Mutating a minibinder against a Brachybacterium VapC toxin

The binder covers a patch of the target where helices, strands and loops bring nonpolar side chains together with exposed backbone and charged groups, many of them acidic. The target is a VapC family toxin of a type II toxin-antitoxin system, from an unclassified Brachybacterium.

Target sequence: MMDLLLDTHVIFWMMASPDELSPSTRSVLEDPSSSLWASSASAFEVSQKVRLGKWPQAAPLAWAWTERLHDYGIEDVPLTAQDMAAAGSMNWHHRDPFDRMLCAQAARRGLTLVSADEVFQEVPGLRCMTP

Starting binder, 94 residues: SASADVDPATRRRQSEALRRLASMLYDAIRNGTGSAETILSLFDAIDRTLAARLGDERLARKLERLRQAYLAGSIDADDVREFVDEVDEALRRN

A model of the two together, with the target as the first chain:
């Protein structure tokens, strides 16, 4: 049984470009014992990038976030004050606030973060899986 | 049936997985994306998960007809959407 926190791009790839996912990632996502989670930070990131014209392809996800997650059996992870405090204070040089929020949520809940970004491998004790 | 003995958490995870896999299949067919390997893998995973969660022979036969249409190059995304809707309805009843 795997508890996976999906980064924003992995969520998008599942919906629009599933061949961007490796065979091993597809196998885990296909496994009924896997629990899939999405951060509220990803809802903000996708919505902001679509609004700014930086990611027009993700508009269907941005505009119907809750409905799309439901269709894919992905559960939302709310950002708590403790998550935000951990994200803000972690001893990590990486400055991207969305990445810090994802890292904090995954670490505090024992979730495995699924992300193509190798920077997450710099965080001691964080479980990571490459898409 | 065997599904009456499965704990609620397992049934919920199976329901979520089935919905996810069916949605991935629909989106791939509708968008014309995904390799044959990926599409056939989705069919296999849906078949296994459908059997485990619902045991619905009518839906299993409908899925097999969609697989054959895919292999023949004649699959219609509207038929896949209909299958996804029927799966979701069956999950709500069970």
């Amino acid at each position: 049984m795997m508890d996976l926190l999906l980064d924003t791009h992995v969520i998008f790839w599942m919906m629009a470009s599933p061949d961007e996912l490796s065979p091993s990632t597809r196998s885990v996502l296909e496994d009924p014992s896997s629990s899939l989670w999405a951060s509220s930070a990803s809802a903000f990131e996708v919505s902001q990038k679509v609004r700014l014209g930086k990611w027009p392809q993700a508009a269907p996800l941005a505009w119907a976030w809750t409905e799309r997650l439901h269709d894919y059996g992905i559960e939302d992870v709310p950002l708590t004050a403790q998550d935000m405090a951990a994200a803000g204070s972690m001893n990590w040089h990486h400055r991207d606030p969305f990445d810090r929020m994802l890292c904090a949520q995954a670490a505090r809940r024992g979730l495995t973060l699924v992300s193509a970004d190798e920077v997450f491998q710099e965080v001691p004790g964080l479980r990571c899986m490459t898409p | 049936s065997a599904s009456a003995d499965v704990d609620p958490a397992t049934r919920r995870r199976q329901s979520e997985a089935l919905r996810r896999l069916a949605s991935m299949l629909y989106d791939a067919i509708r968008n014309g994306t995904g390799s044959a390997e990926t599409i056939l893998s989705l069919f296999d995973a849906i078949d296994r998960t459908l059997a485990a969660r619902l045991g619905d022979e009518r839906l299993a036969r409908k899925l097999e007809r969609l697989r054959q249409a895919y292999l023949a190059g004649s699959i219609d995304a509207d038929d896949v959407r209909e299958f996804v809707d029927e799966v979701d309805e069956a999950l709500r009843r069970n």

The binder meets this patch with helix 1, helix 2 and the loop between them. All structures and binding changes described here are computed, and none has been checked by experiment. Each mutant is made from, and compared with, the working design, meaning the best binder up to that point. Mutations are always in the binder.

Mutant 1. R19->E with R20->W in the binder is predicted to weaken binding greatly. Both sit in helix 1, where R19 only grazes target H70 and D71, while R20 lies against target M14, L36 and Y72 and hydrogen bonds to the backbone of L29. The mutant cannot be placed reliably on the target and is dropped. Losing the contacts of R20 is a likely cause, though a new negative charge near target D71 could contribute.

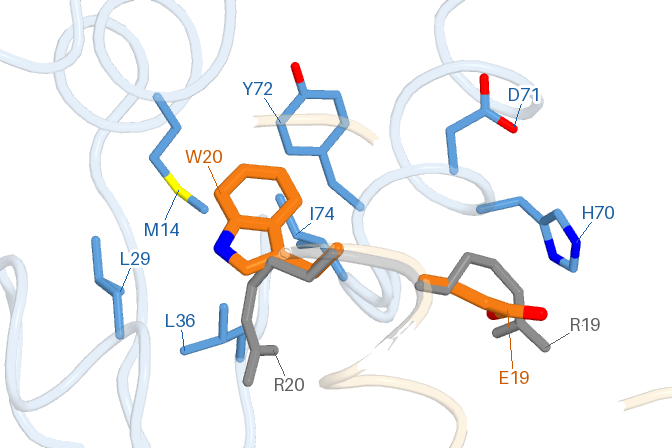
R20->W and R19->E laid onto the working design's pose near target M14, L36, D71 and Y72, with old side chains gray, new ones orange and target residues blue. Dashes in these pictures mark polar contacts in a single prediction; the description keeps to bonds found in a majority of the models.

Mutant 2. Note on R13->Y with G34->L: predicted binding goes down. In the working design, R13 of helix 1 rests on target M1, and G34 in the loop just reaches target D19. The mutant's bound position is uncertain, so its contacts cannot be read. It may miss the arginine or the flexibility of glycine, and neither mutation is kept.

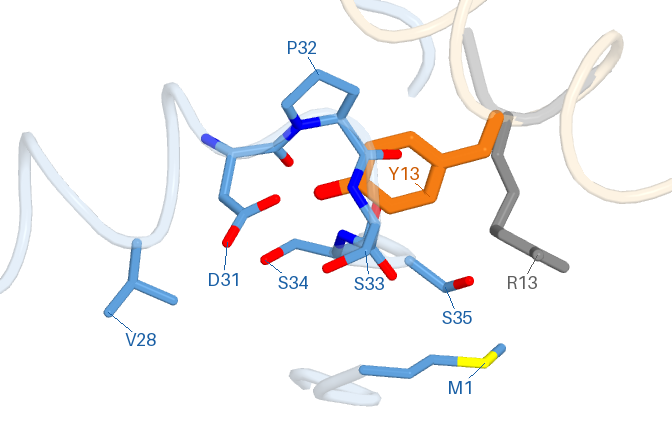
R13->Y overlaid on the working design's pose, beside target M1, P32 and S33.

Mutant 3. Modeling suggests that, upon R20->Y with L42->K, the binder loses much of its affinity. L42 in helix 2 has only a glancing contact with target E30 to give up, whereas tyrosine replaces an arginine that both packs and bonds to target backbone. No dependable complex emerges. A rigid ring may suit position 20 poorly, although the pair does not isolate that effect.

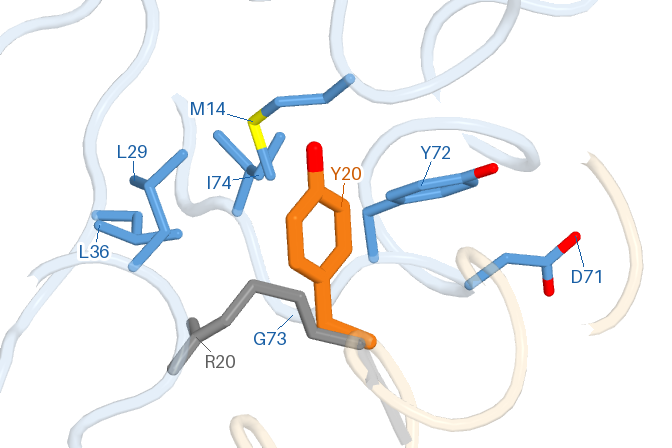
R20->Y overlaid on the working design's pose, among target M14, L29, L36 and Y72.

Mutant 4. In the variant with R13->N and R20->V, the binder's predicted hold on the target is far weaker. Both helix 1 arginines become short and neutral, and the model finds no convincing placement. Asparagine probably falls short of target M1, and the valine side chain cannot hydrogen bond to the backbone of target L29.

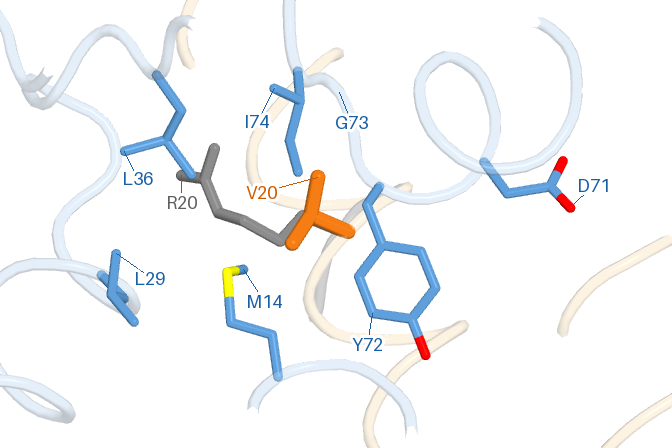
R20->V overlaid on the working design's pose, among target M14, L29, L36 and Y72.

Mutant 5. A17->F with D27->E in the binder is predicted to weaken binding sharply. In helix 1, the small A17 sits against target P32, while D27 forms a salt bridge with target R68 and a hydrogen bond with Y72. The mutant has no trustworthy bound structure. Phenylalanine may crowd the proline, or the longer glutamate may misplace its charge. The starting binder remains the working design.

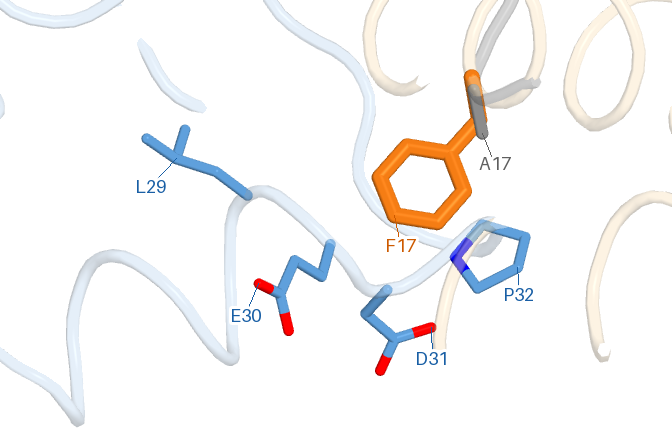
A17->F overlaid on the working design's pose, near target E30, D31 and P32.

Mutant 6. Note on A9->E: predicted binding goes up. Neither alanine nor glutamate at this helix 1 position makes a lasting contact with the target. One turn along, however, binder R13 gains a salt bridge with target D3 and a hydrogen bond to the backbone of target S33. The glutamate may act indirectly by orienting that arginine. A9->E joins the working design.

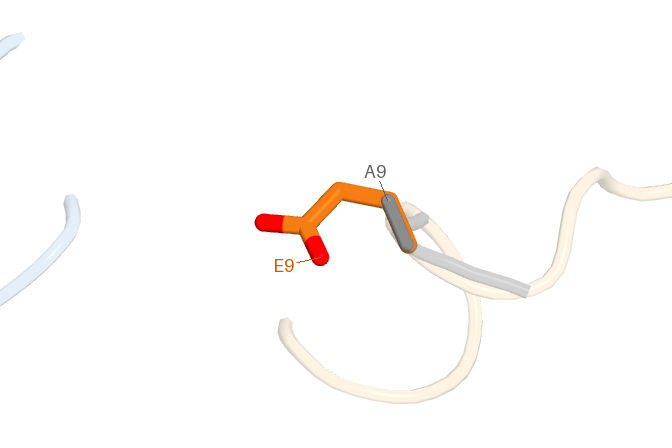
A9->E, with no target residue close enough to be drawn.

Mutant 7. Modeling suggests that, upon R13->N, the binder loses a great deal of affinity. In the working design, R13 lies against target M1 and S33, pairs with D3, and hydrogen bonds to S35 and the S33 backbone. With asparagine, the binder has no clear place on the target. This single mutation isolates position 13 and suggests that the reach or charge of arginine matters there.

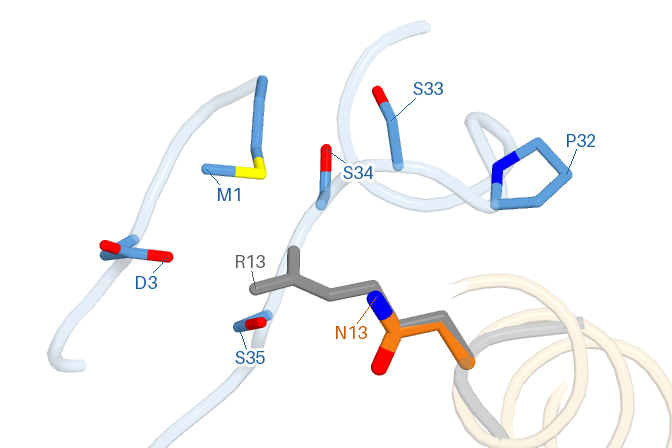
R13->N overlaid on the working design's pose, near target M1, D3, S33 and S35.

Mutant 8. In the S23->D variant, the binder's computed hold on the target is much weaker. S23 in helix 1 fits against target D71 and Y72 and hydrogen bonds to the D71 backbone. The mutant yields no reliable complex. Aspartate lacks the donor hydroxyl of serine and would bring a negative charge beside an acidic residue, either of which could explain the loss.

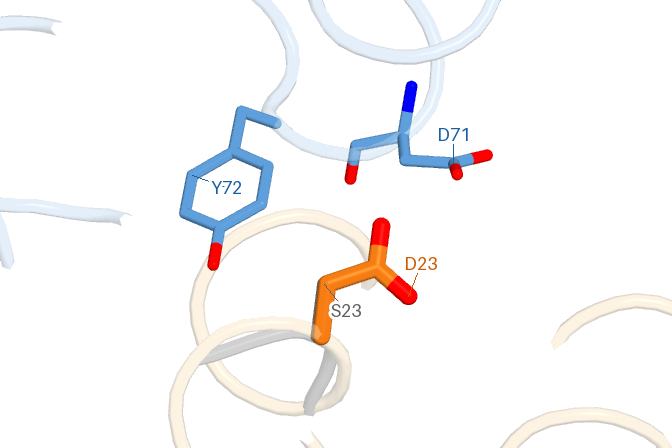
S23->D overlaid on the working design's pose, beside target D71 and Y72.

Mutant 9. S41->L in the binder is predicted to weaken binding severely. S41 in helix 2 hydrogen bonds to target E30, whereas leucine makes no such bond and merely brushes target R26. A bulky nonpolar side chain may be unwelcome beside these charged residues, though the contacts alone do not account for so large a loss. The working design keeps its serine.

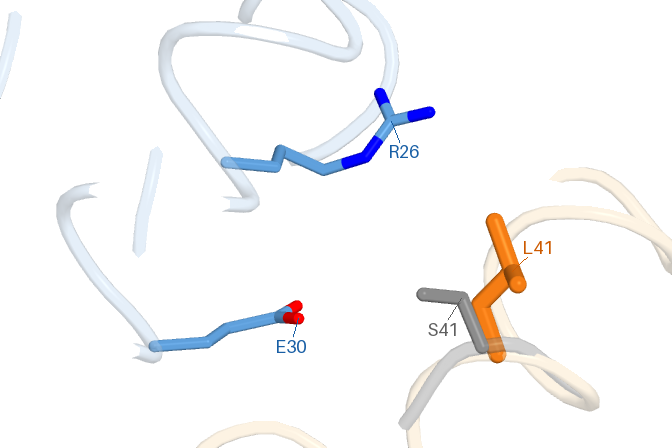
S41->L with target R26 and E30.

Mutant 10. Note on E37->D: predicted binding stays about level. E37 in helix 2 only skims target R26, and the shorter aspartate has no persistent target contact. The charge is preserved and the lost contact is marginal, which probably explains the similar result. The mutation is not carried forward.

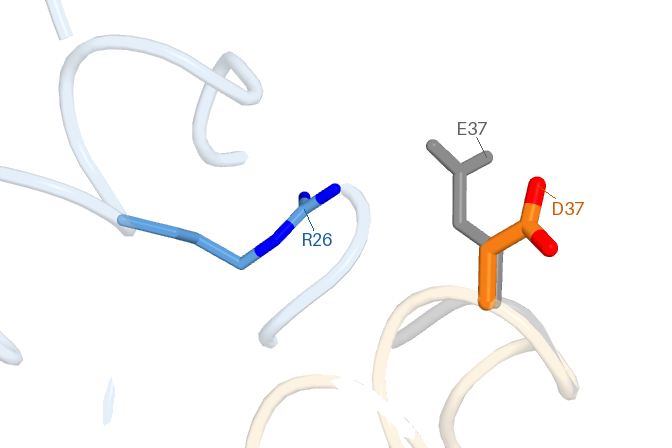
E37->D with target R26.

Mutant 11. Modeling suggests that, upon E16->K, the binder gains affinity. E16 in helix 1 rests on target G73 but sits near the like charge of target E75. Lysine keeps the G73 contact and forms a salt bridge with E75. Elsewhere, binder R12 loses its bridge to target E75, binder R13 its bridge to target D3, and binder M24 its contact with target M14. Turning repulsion into attraction appears to outweigh these losses, and E16->K joins the working design.

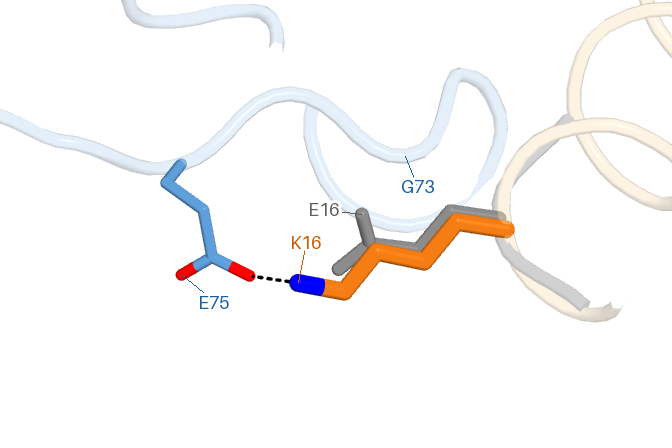
E16->K with target G73 and E75.

Mutant 12. In the variant with L21->K and E37->W, the binder's predicted hold on the target is far weaker. L21 in helix 1 leans on target E30, and E37 lies at the fringe of the interface by target R26. Lysine could in principle pair with E30, but the mutant gives no credible bound structure in which to check. Either the new charge or the bulky tryptophan could be responsible, and both are discarded.

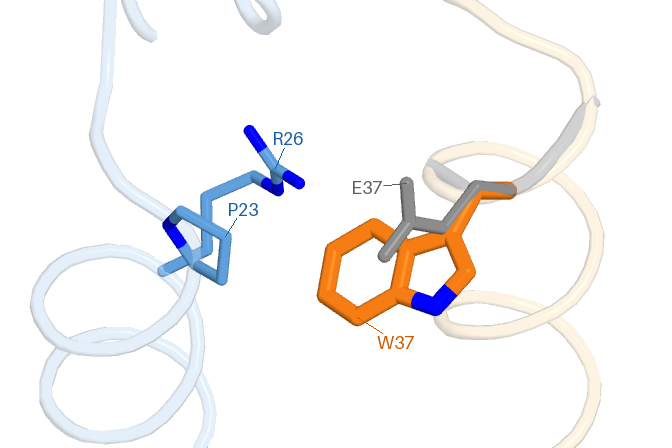
E37->W overlaid on the working design's pose, near target P23 and R26.

Mutant 13. K16->Y with R20->K in the binder is predicted to weaken binding greatly, leaving its placement unresolved. Tyrosine cannot maintain the salt bridge to target E75. Lysine keeps the charge at position 20 but lacks the flat guanidinium group of arginine, which may be needed to fit among target M14, L36 and Y72 while bonding to backbone. The two effects cannot be separated here.

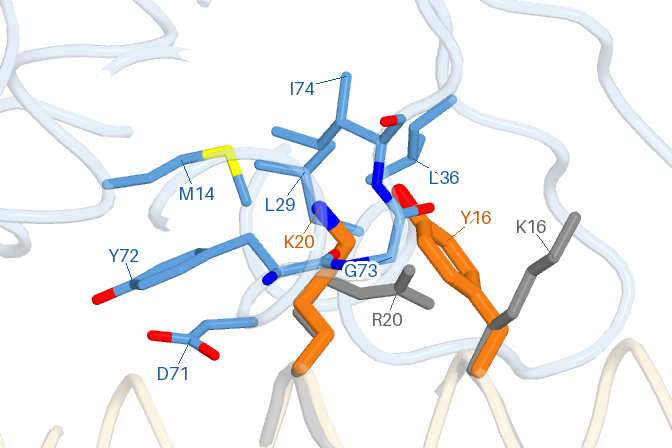
R20->K and K16->Y overlaid on the working design's pose, near target M14, L36, Y72 and G73.

Mutant 14. Note on R13->H with R20->Q: predicted binding goes down steeply. Binder R13 touches target M1 and bonds to S35 and the S33 backbone, while binder R20 reaches the backbone of target L29. Both replacements can form hydrogen bonds, yet no well-defined complex results. Polarity alone seems insufficient at one or both positions when length and charge are reduced.

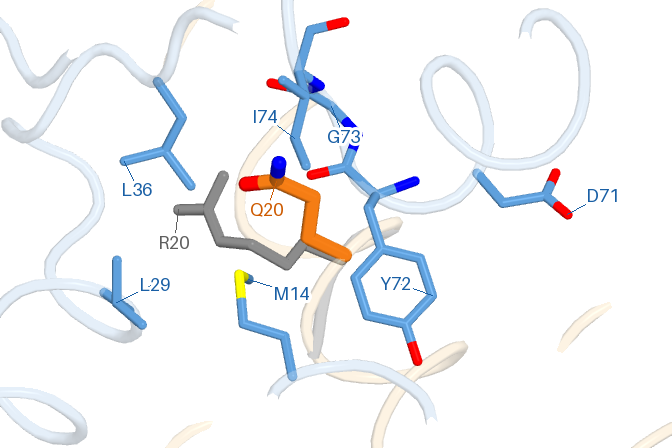
R20->Q overlaid on the working design's pose, among target M14, L29, L36 and Y72.

Mutant 15. Modeling suggests that, upon S41->N, the binder roughly retains its affinity. The hydrogen bond to target E30 gives way to a faint contact, so that bond appears dispensable. The cost of leucine in mutant 9 therefore more likely comes from its shape or nonpolar character. With no clear gain, S41 stays.

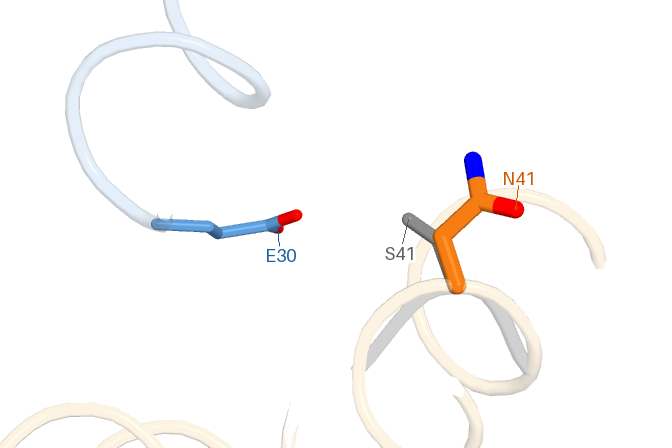
S41->N with target E30.

Mutant 16. In the R19->K variant, the binder's predicted hold on the target is essentially unchanged. R19 lies against target D71 in the working design, and lysine makes only light contact with target H70 and D71. Close packing seems to matter little here, at least while the positive charge remains. The working design keeps R19.

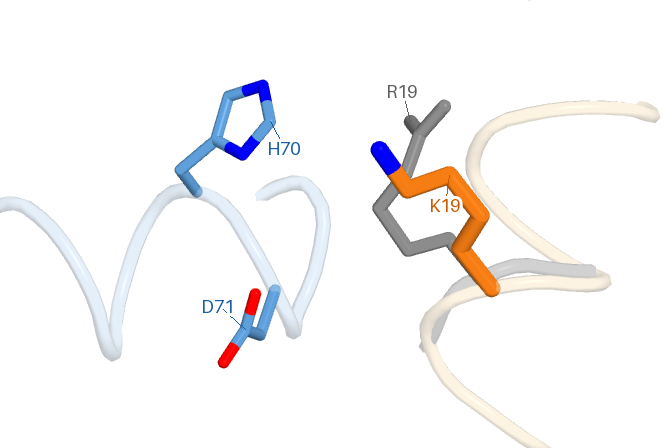
R19->K with target H70 and D71.

Mutant 17. R12->D with L21->Q in the binder is predicted to strengthen binding. Position 12 in helix 1 has no stable target contact before or after. At position 21, packing against target E30 is replaced by a hydrogen bond to its backbone, while binder S41 and A45 lose their contacts with E30. The new bond is a plausible source of the gain, but an indirect effect of the charge reversal at position 12 cannot be excluded. Both mutations are kept.

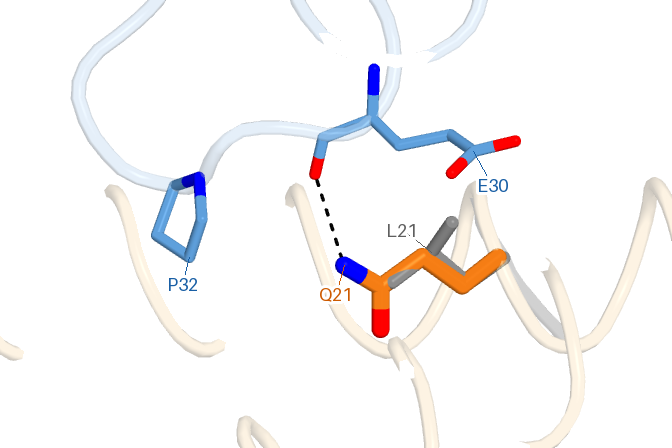
L21->Q with target E30 and P32.

The best design overall is mutant 17, which carries A9->E, R12->D, E16->K and L21->Q. It is predicted to bind far better than the starting binder, and its interface is modeled with confidence.

Final binder: SASADVDPETRDRQSKALRRQASMLYDAIRNGTGSAETILSLFDAIDRTLAARLGDERLARKLERLRQAYLAGSIDADDVREFVDEVDEALRRN

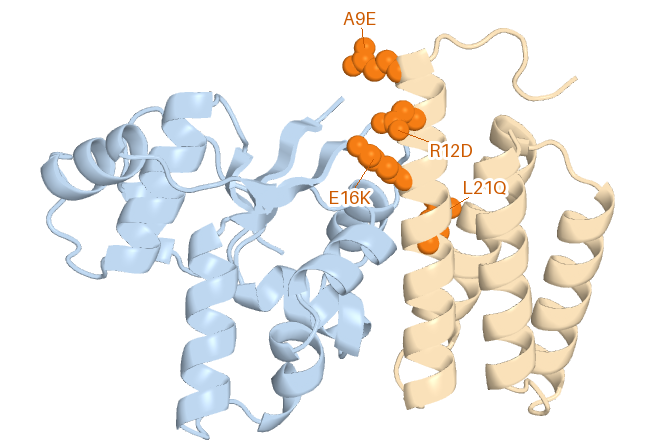
The whole final complex, with the target pale blue, the binder pale orange and side chains that differ from the start shown as orange spheres.

The predictions favor a binder whose helix 1 carries most of the interface and offers hydrogen bonds to the target's exposed backbone. They favor arginine at position 13, against target M1 and S33, and a small serine at 23, against target D71 and Y72. Arginine also appears important at 20, where it lies among target M14, L29, L36 and Y72 and bonds to the backbones of L29 and Y72. Every mutant replacing it fares far worse, though each carries a second mutation. Lysine at 16 complements target E75, and glutamine at 21, tested together with aspartate at 12, reaches the backbone of target E30. Glutamate at 9 helps without a steady contact of its own.

The modeled interface also includes binder A17 against target P32, binder D27 paired with target R68, and binder S35 and T38 bonded to target D19, although none of these is tested alone. Conservative changes at binder positions 19, 37 and 41 are tolerated. The predictions argue against replacing the arginines at 13 and 20, placing an acid at 16 or 23 beside the target's own acids, or putting a bulky nonpolar side chain at 41.